# Fitting a helical minibinder to the PRD domain of GlcT

How does a small protein cover a surface that is oily and charged at once? The site considered here, on the PRD domain of GlcT from *Staphylococcus epidermidis*, mixes aromatic rings and methionines with arginines, glutamates and histidines. Burying nonpolar groups is generally favorable, while taking water away from a charge is costly unless a partner replaces it.

The target sequence is: DISVINKLINKSITIIETDLQHSIDKQTIQYQRFIRHIQFLIYRLTKGEYLEAQENFISMIKTMYPRSFNTAYKILKMIQREFSVYVYEAEIVYLTLHINHFEVQISSE

The starting binder, 65 residues with two helices, is: MTKKEKKIIKLLEEEYEIRDEYDEEYEKEDKKGALTDEVDERILKKYSKKLLKVEARLEKVLKEN

Predicted structure:
């Protein structure tokens, strides 16, 4: 449902902006890619179809991007609560990378 | 960040872009009611080939000294 997707996107942005203590520039390609990724993640959850992700990079990503990893974890837990489903932990790798792009952009301002 | 870690991050970014492209094409065909078994298999095969290439490159980087 489109309204549920928009709700989850808004909650995700709120989590990110709260953790970064900064607004996200919605006119950037990084924002558009993140929104698209969230939309497809939610779509996959509703269809029950997954492309398996590599779990062996979770520890590396957590070590390299600990703040972004923590924010990604909050988003995954929020999505799991809203859909009452399990989301594969490997998805956190991709969410962390997306959030790190926002963190880098804000730090360069 | 080490040179090896930079290579791995770049390849992981390639992987999520390929996965998003798969999802986009799948969603497009699904929404217009065109997701026959043949279309589904074609899309999966196309993107699985792209992912296997990135995964082979990741494997090589992981084996570097």
């Amino acid at each position: 449902d489109i309204s549920v997707i928009n709700k989850l996107i808004n909650k995700s942005i709120t989590i990110i902006e709260t953790d970064l203590q900064h607004s996200i520039d919605k006119q950037t390609i990084q924002y558009q890619r993140f929104i698209r990724h969230i939309q497809f993640l939610i779509y996959r959850l509703t269809k029950g179809e997954y492309l398996e992700a590599q779990e062996n990079f979770i520890s590396m990503i957590k070590t390299m991007y600990p703040r972004s990893f923590n924010t990604a974890y909050k988003i995954l837990k929020m999505i799991q609560r809203e859909f009452s489903v399990y989301v594969y932990e490997a998805e956190i790798v991709y969410l962390t990378l997306h959030i790190n792009h926002f963190e880098v952009q804000i730090s360069s301002e | 960040m080490t040179k090896k870690e930079k290579k791995i991050i770049k390849l992981l970014e390639e992987e999520y872009e390929i996965r998003d492209e798969y999802d986009e094409e799948y969603e497009k065909e699904d929404k217009k009611g065109a997701l026959t078994d043949e279309v589904d298999e074609r899309i999966l095969k196309k993107y699985s080939k792209k992912l296997l290439k990135v995964e082979a490159r990741l494997e090589k980087v992981l084996k570097e000294n």

All structures and outcomes here come from computer prediction, with nothing measured in a laboratory. Each mutant is built from and compared with the working design, the best so far. At first this is the starting binder, which has no reliable placement on the target.

## E to Q at position 5, E to D at 27, D to L at 30, E to S at 55

Are these four substitutions good or bad for predicted binding? Neither. Together they remove three negative charges and shorten another acidic side chain, but the mutant ranks as poorly as the start and has no trustworthy contacts to interpret.

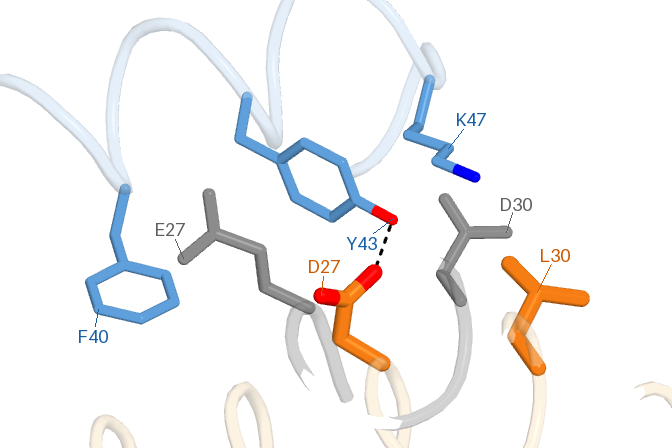
E to D at position 27 and D to L at 30 with target F40, Y43 and K47; old side chains are gray, new ones orange and target residues blue. In every panel, a dashed line is a polar contact in that particular model; only those that persist from model to model count as bonds in the text.

## D to V at position 20

Is this substitution harmful or helpful to the modelled complex? Neither; it is roughly neutral. A small, branched hydrocarbon replaces a carboxylate in the first helix, and the binder's placement stays uncertain.

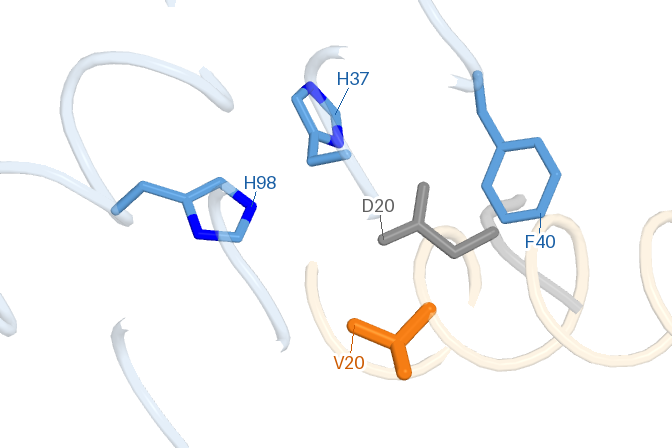
D to V at position 20, with target H37, F40 and H98.

## D to K at position 23

Is this mutant predicted to bind more tightly than the working design? No, it fares just as poorly. Reversing this charge on the first helix does not settle the binder onto the target.

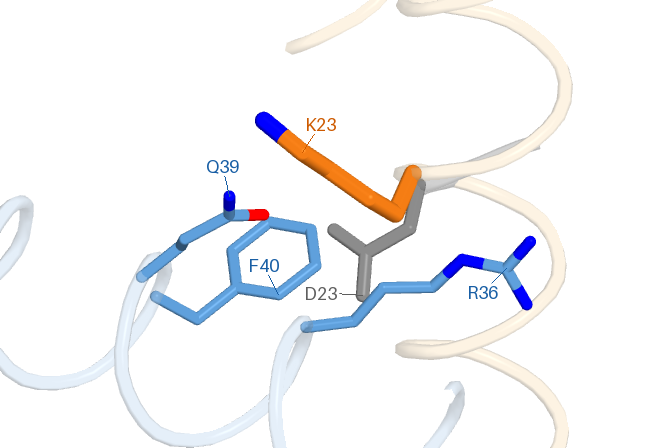
D to K at position 23, old binder overlaid on the new pose, with target R36, Q39 and F40.

## D to V at position 20, D to L at 30

Does this pair give better computed affinity? No, about equal. Two aspartates on the first helix become nonpolar, yet no dependable binding arrangement emerges.

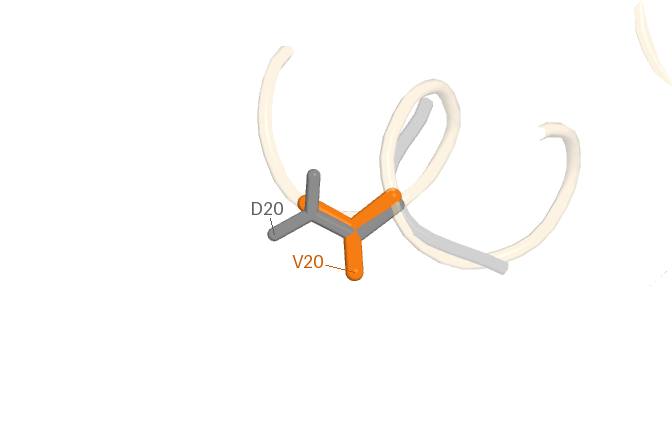
D to V at position 20, old binder overlaid on the new pose, with no target residue near enough to draw.

## I to E at position 8, I to V at 9, D to Q at 23, D to F at 30

Would you say these substitutions push predicted affinity up or down? Neither direction, it seems. The first helix loses nonpolar bulk near its beginning and gains an aromatic ring near its end, and where it sits remains unresolved.

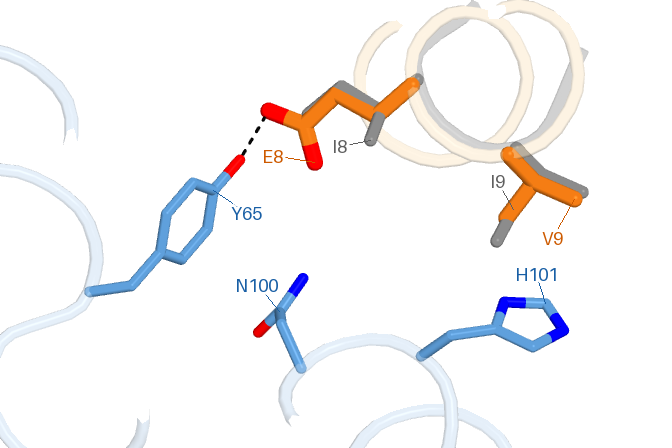
I to E at position 8 and I to V at 9, old binder overlaid on the new pose, with target Y65, N100 and H101.

## E to S at position 55

True or false: this substitution is expected to favor binding. False; the prediction is as poor as before. Trading a long acidic side chain for a small hydroxyl on the second helix is not enough to place the binder, so the start remains the working design.

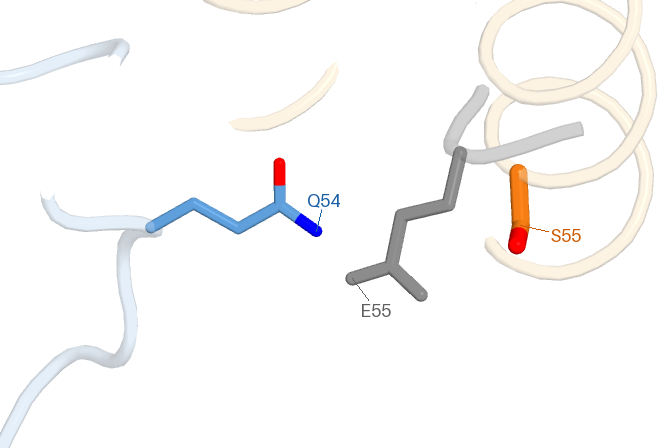
E to S at position 55, with target Q54.

## D to V at position 20, Y to M at 26, D to S at 40, E to S at 55

Is this combination good or bad for predicted binding? Good, by a large margin. The binder now takes a definite position. On its first helix, V20 rests against target R33, and M26 lies against target F40 and Y43. On its second, S40 touches and hydrogen-bonds to target Y43, while S55 meets target Q54.

Flexible methionine plausibly fits the two rings better than tyrosine, and the other substitutions may spare three carboxylates the cost of partial burial. No single one can take the credit, and those at 20 and 55 did nothing individually. All four carry forward.

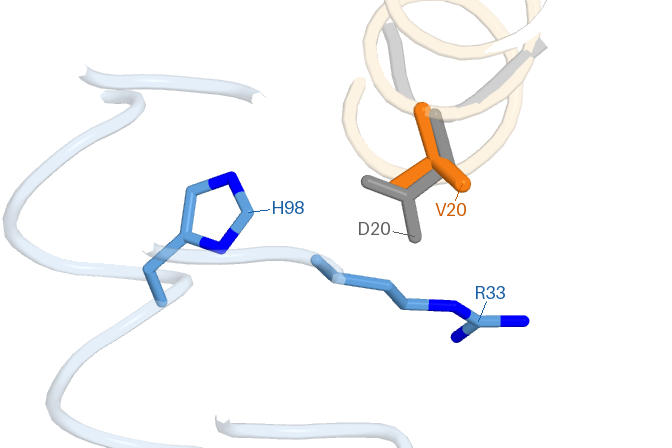
D to V at position 20, old binder overlaid on the new pose, with target R33 and H98.

## D to L at position 30, L to M at 62

Is this pair harmful or helpful to the modelled complex? Helpful. Binder D30 only grazes target Q39 and F40, whereas L30 sits against the F40 ring. On the second helix, L62 contacts target N56, while M62 reaches target F57. Elsewhere, binder R19 gains a salt bridge to target E91.

Both substitutions put a nonpolar side chain on a phenylalanine, a likely source of the gain, though their shares cannot be separated. L30 made no difference in earlier mutants, which suggests that any benefit needs an already seated binder. Both join the working design.

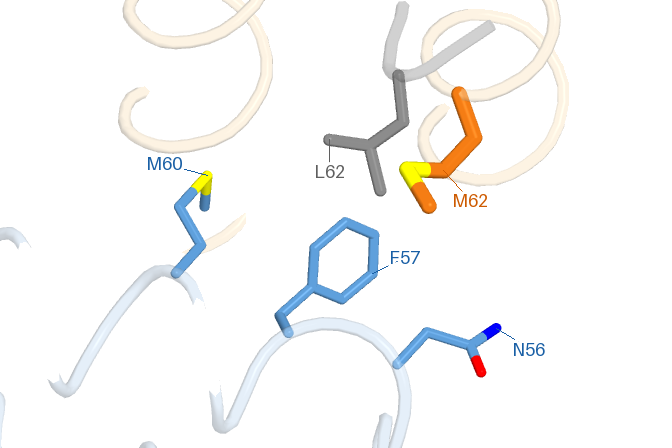
L to M at position 62, with target N56, F57 and M60.

## E to L at position 15

Is this mutant predicted to bind more tightly than the working design? Yes, it is. E15, on the binder's first helix, touches target Y94 and hydrogen-bonds to it. L15 contacts target F57 instead, while binder L51 takes up contact with Y94 and binder D23 gains a hydrogen bond to target H37.

This aromatic patch apparently suits a hydrocarbon better than a carboxylate, whose hydrogen bond may not repay the loss of surrounding water. L15 is kept.

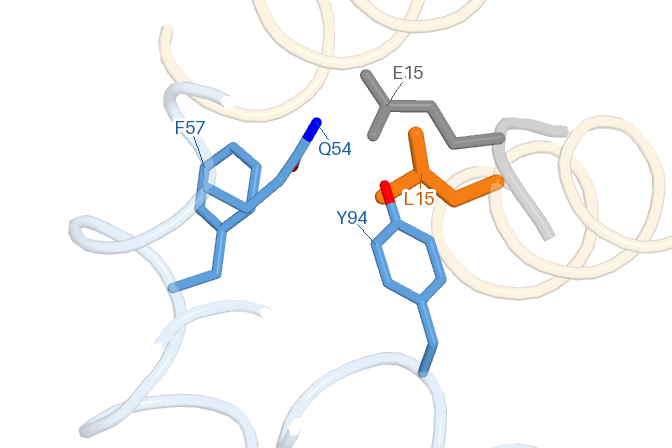
E to L at position 15, with target Q54, F57 and Y94.

## D to Y at position 23, E to Q at 27, L to W at 51, E to F at 59

Does this set give better computed affinity? No, poorer. Binder Y23 adds contact with target F40 and hydrogen-bonds to target R44 in place of H37. Binder Q27 stays against target R36 and F40 but loses the salt bridge to R36. On the second helix, W51 leaves target Y94 for E52 and A53, and F59 gives up the hydrogen bond to target N56 while only brushing F57.

The larger rings may disturb the existing fit, but the loss cannot be pinned on one substitution. None is kept.

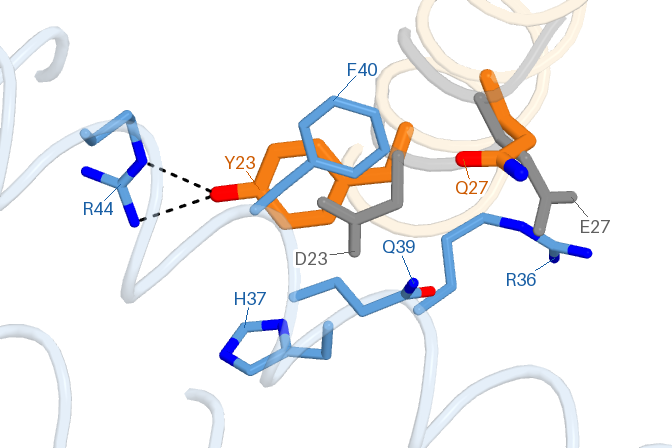
D to Y at position 23 and E to Q at 27, with target R36, H37, F40 and R44.

## Y to Q at position 16, R to Y at 19, D to Y at 23, S to F at 48

Which way do you think these substitutions move predicted affinity? Down, and sharply; the binder no longer has a reliable placement. In the working design, Y16 lies across target L97, H98 and H101, R19 touches target H37 and Y94 and pairs with E91, and D23 meets target R36 and H37. Binder S48 hardly reaches the target.

Replacing three central residues on successive turns of the first helix probably does the damage, although new bulk at 48 could contribute. The working design stands.

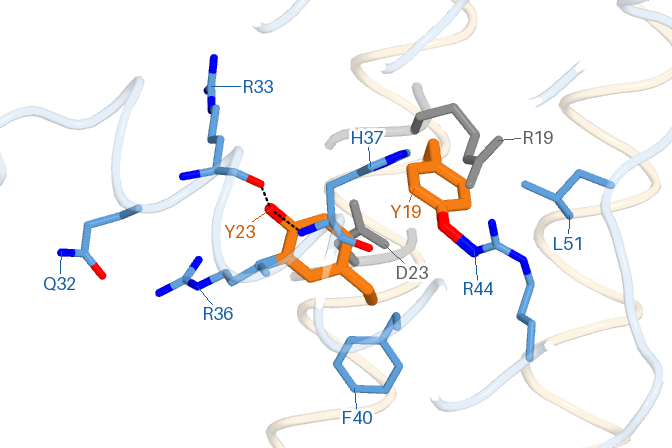
R to Y at position 19 and D to Y at 23, with target R33, R36, H37, F40 and R44.

## D to V at position 23

True or false: this substitution is expected to favor binding. False; it is predicted to weaken it. Binder D23 lies against target R36 and H37 and hydrogen-bonds to the histidine. V23 keeps R36 but trades H37 for F40. Neighboring binder E24 loses its salt bridge to target R36, and binder K31 brings a positive charge near that arginine.

A small acidic residue seems to suit this basic patch better than a nonpolar one, so D23 stays.

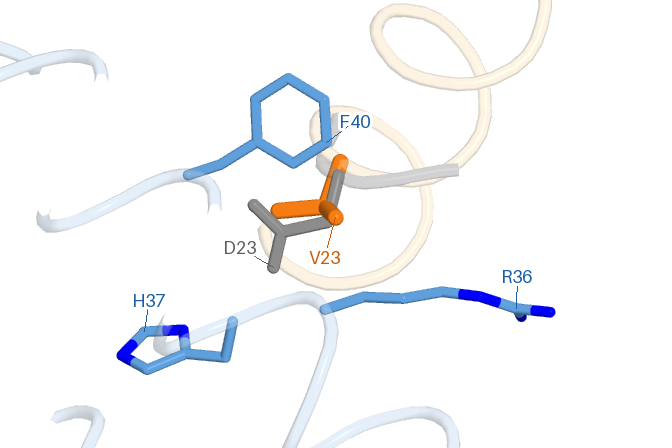
D to V at position 23, with target R36, H37 and F40.

## E to W at position 59

Is tryptophan here good or bad for predicted binding? Neither. E59, on the binder's second helix, hydrogen-bonds to target N56 and touches F57. W59 rests on both without that bond, so added surface may simply offset a lost polar interaction. It is not adopted.

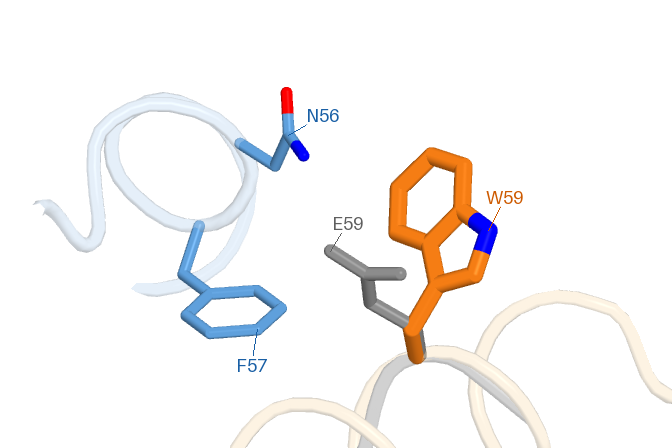
E to W at position 59, with target N56 and F57.

## M to Y at position 62

Is this substitution harmful or helpful to the modelled complex? Neither; it is roughly neutral. In the working design, M62 touches target F57 and M60, while Y62 keeps only M60. The binder's hydrogen bonds to target Q54 and N56 disappear, but new contacts with target F40, A53 and M64 may compensate. M62 stays.

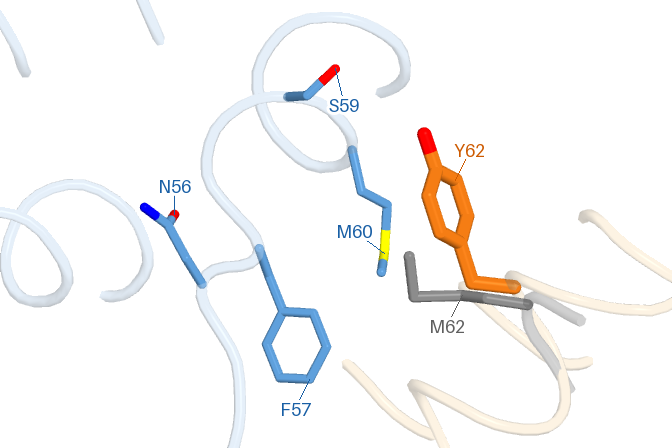
M to Y at position 62, with target N56, F57 and M60.

## L to V at position 15, E to R at 27

Is this mutant predicted to bind more tightly? No, computed binding is essentially unchanged. Binder V15 keeps target F57 and adds Y94 and L97, consistent with a nonpolar preference there. Binder R27 still lies along target R36 and F40, but like charges replace the salt bridge to R36.

One substitution may offset the other, or that salt bridge may be worth little. Neither carries forward.

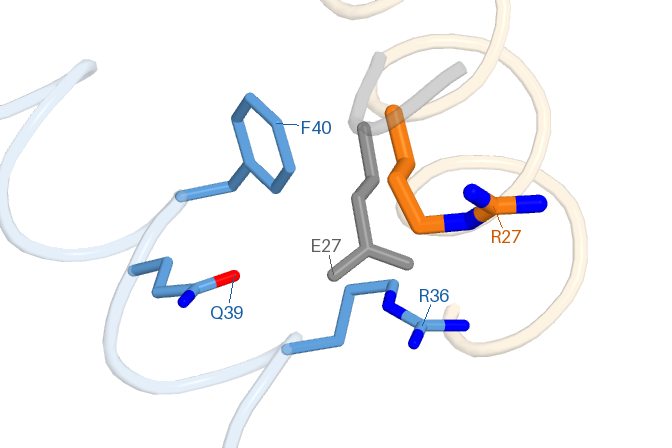
E to R at position 27, with target R36, Q39 and F40.

## Y to D at position 22, L to S at 35

Does this pair give better computed affinity? No, poorer. Binder Y22, on the first helix, only skims target F40 and R44, while L35, in the loop, rests on target Y43. Neither replacement holds a steady contact. Binder M26 also loses Y43, and binder R19 loses its salt bridge to target E91.

Uncovering Y43 is one plausible cause, and the two larger side chains may also brace their neighbors. Both original residues stay.

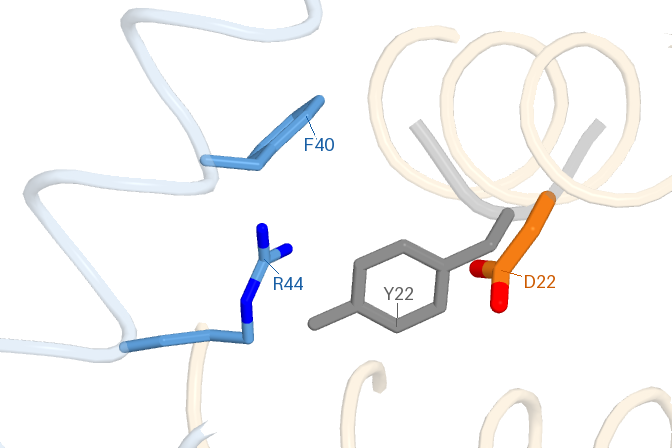
Y to D at position 22, with target F40 and R44.

## Y to H at position 16, V to W at 20, M to Y at 26, L to Y at 44

Would you expect these substitutions to push modelled affinity up or down? Down, by a large margin. Binder H16 keeps the tyrosine's three partners and adds a hydrogen bond to target H98. Binder W20 extends from target R33 to R36, and binder Y26 keeps target F40 and Y43 while hydrogen-bonding to E49. Position 44, on the second helix, goes from marginal contact to none that lasts.

Binder D23 loses its R36 contact and its hydrogen bond to H37 on the target, but the contacts do not explain so large a fall. The working design is unchanged.

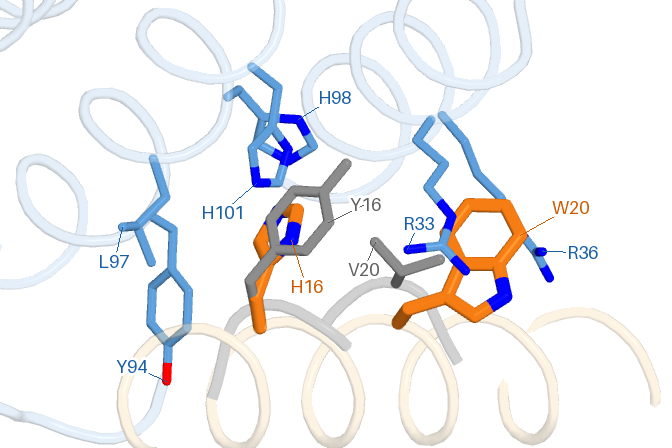
Y to H at position 16 and V to W at 20, with target R33, R36, L97, H98 and H101.

## M to E at position 26, E to W at 27

True or false: this pair is expected to favor binding. False; predicted binding is about the same. Binder E26 keeps target F40, loses Y43 and forms a salt bridge to R44, though it also approaches the negative target E49. Binder W27 covers target R36 and F40 without the former salt bridge. Nearby, binder D23 trades its bond to target H37 for a salt bridge to R44, and binder L30 leaves F40. Gains and losses appear to cancel, and neither substitution is kept.

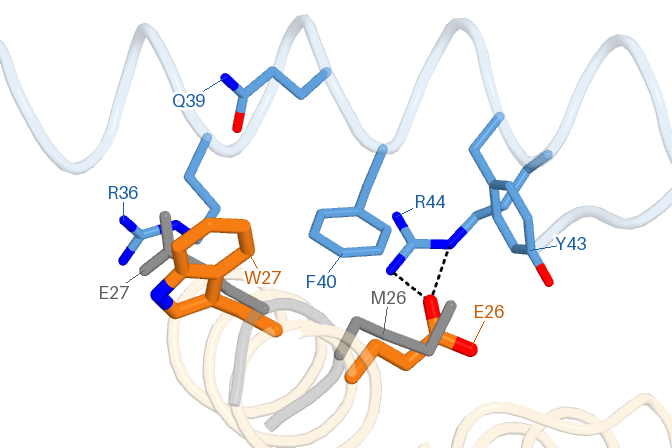
M to E at position 26 and E to W at 27, with target R36, F40, Y43 and R44.

## What this target wants from a binder

The best design overall is: MTKKEKKIIKLLEELYEIRVEYDEEMEKELKKGALTDEVSERILKKYSKKLLKVSARLEKVMKEN

It carries L15, V20, M26, L30, S40, S55 and M62, ranks far above the start, and has a confidently predicted interface.

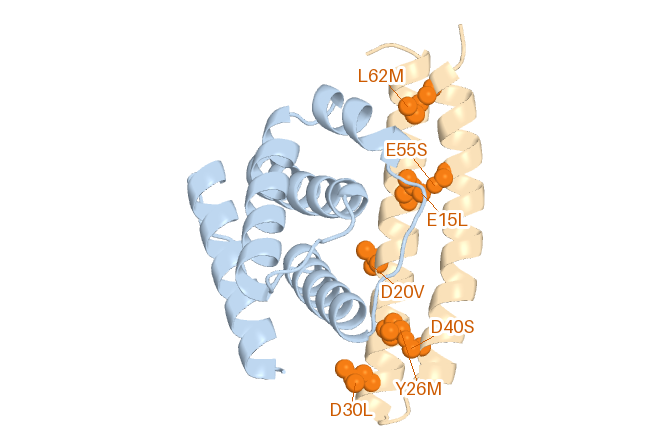
The final complex, with the target pale blue, the binder pale orange and side chains that differ from the start as orange spheres.

The predictions favor nonpolar cover over two patches. Binder I8, I9, L12, L15, L58 and M62 cover the one formed by target F57, M60, I61, M64 and Y65, with leucine over glutamate at 15 the only gain traced to a single substitution. Binder M26, L30 and L35 cover target F40 and Y43.

Between the patches, the favored design sets aromatic Y16 against target L97, H98 and H101, compact V20 against target R33, and L51 against target Y94. Its charges are largely complementary, with R19 paired to target E91, and D23, E24 and E27 gathered around target R36. Small polar S40 and S55 hydrogen-bond to target Y43 and Q54.

Positions 59 and 62 accept the aromatic rings tried without gain, and position 27 tolerates quite different side chains in paired substitutions, one of them alongside glutamate at 26. The predictions argue against glutamate at 15 and valine at 23. They also disfavor replacing Y16, R19 and D23 together, stripping Y22 and L35 together, and adding several bulky rings at once, although those mutants do not reveal which substitution costs most.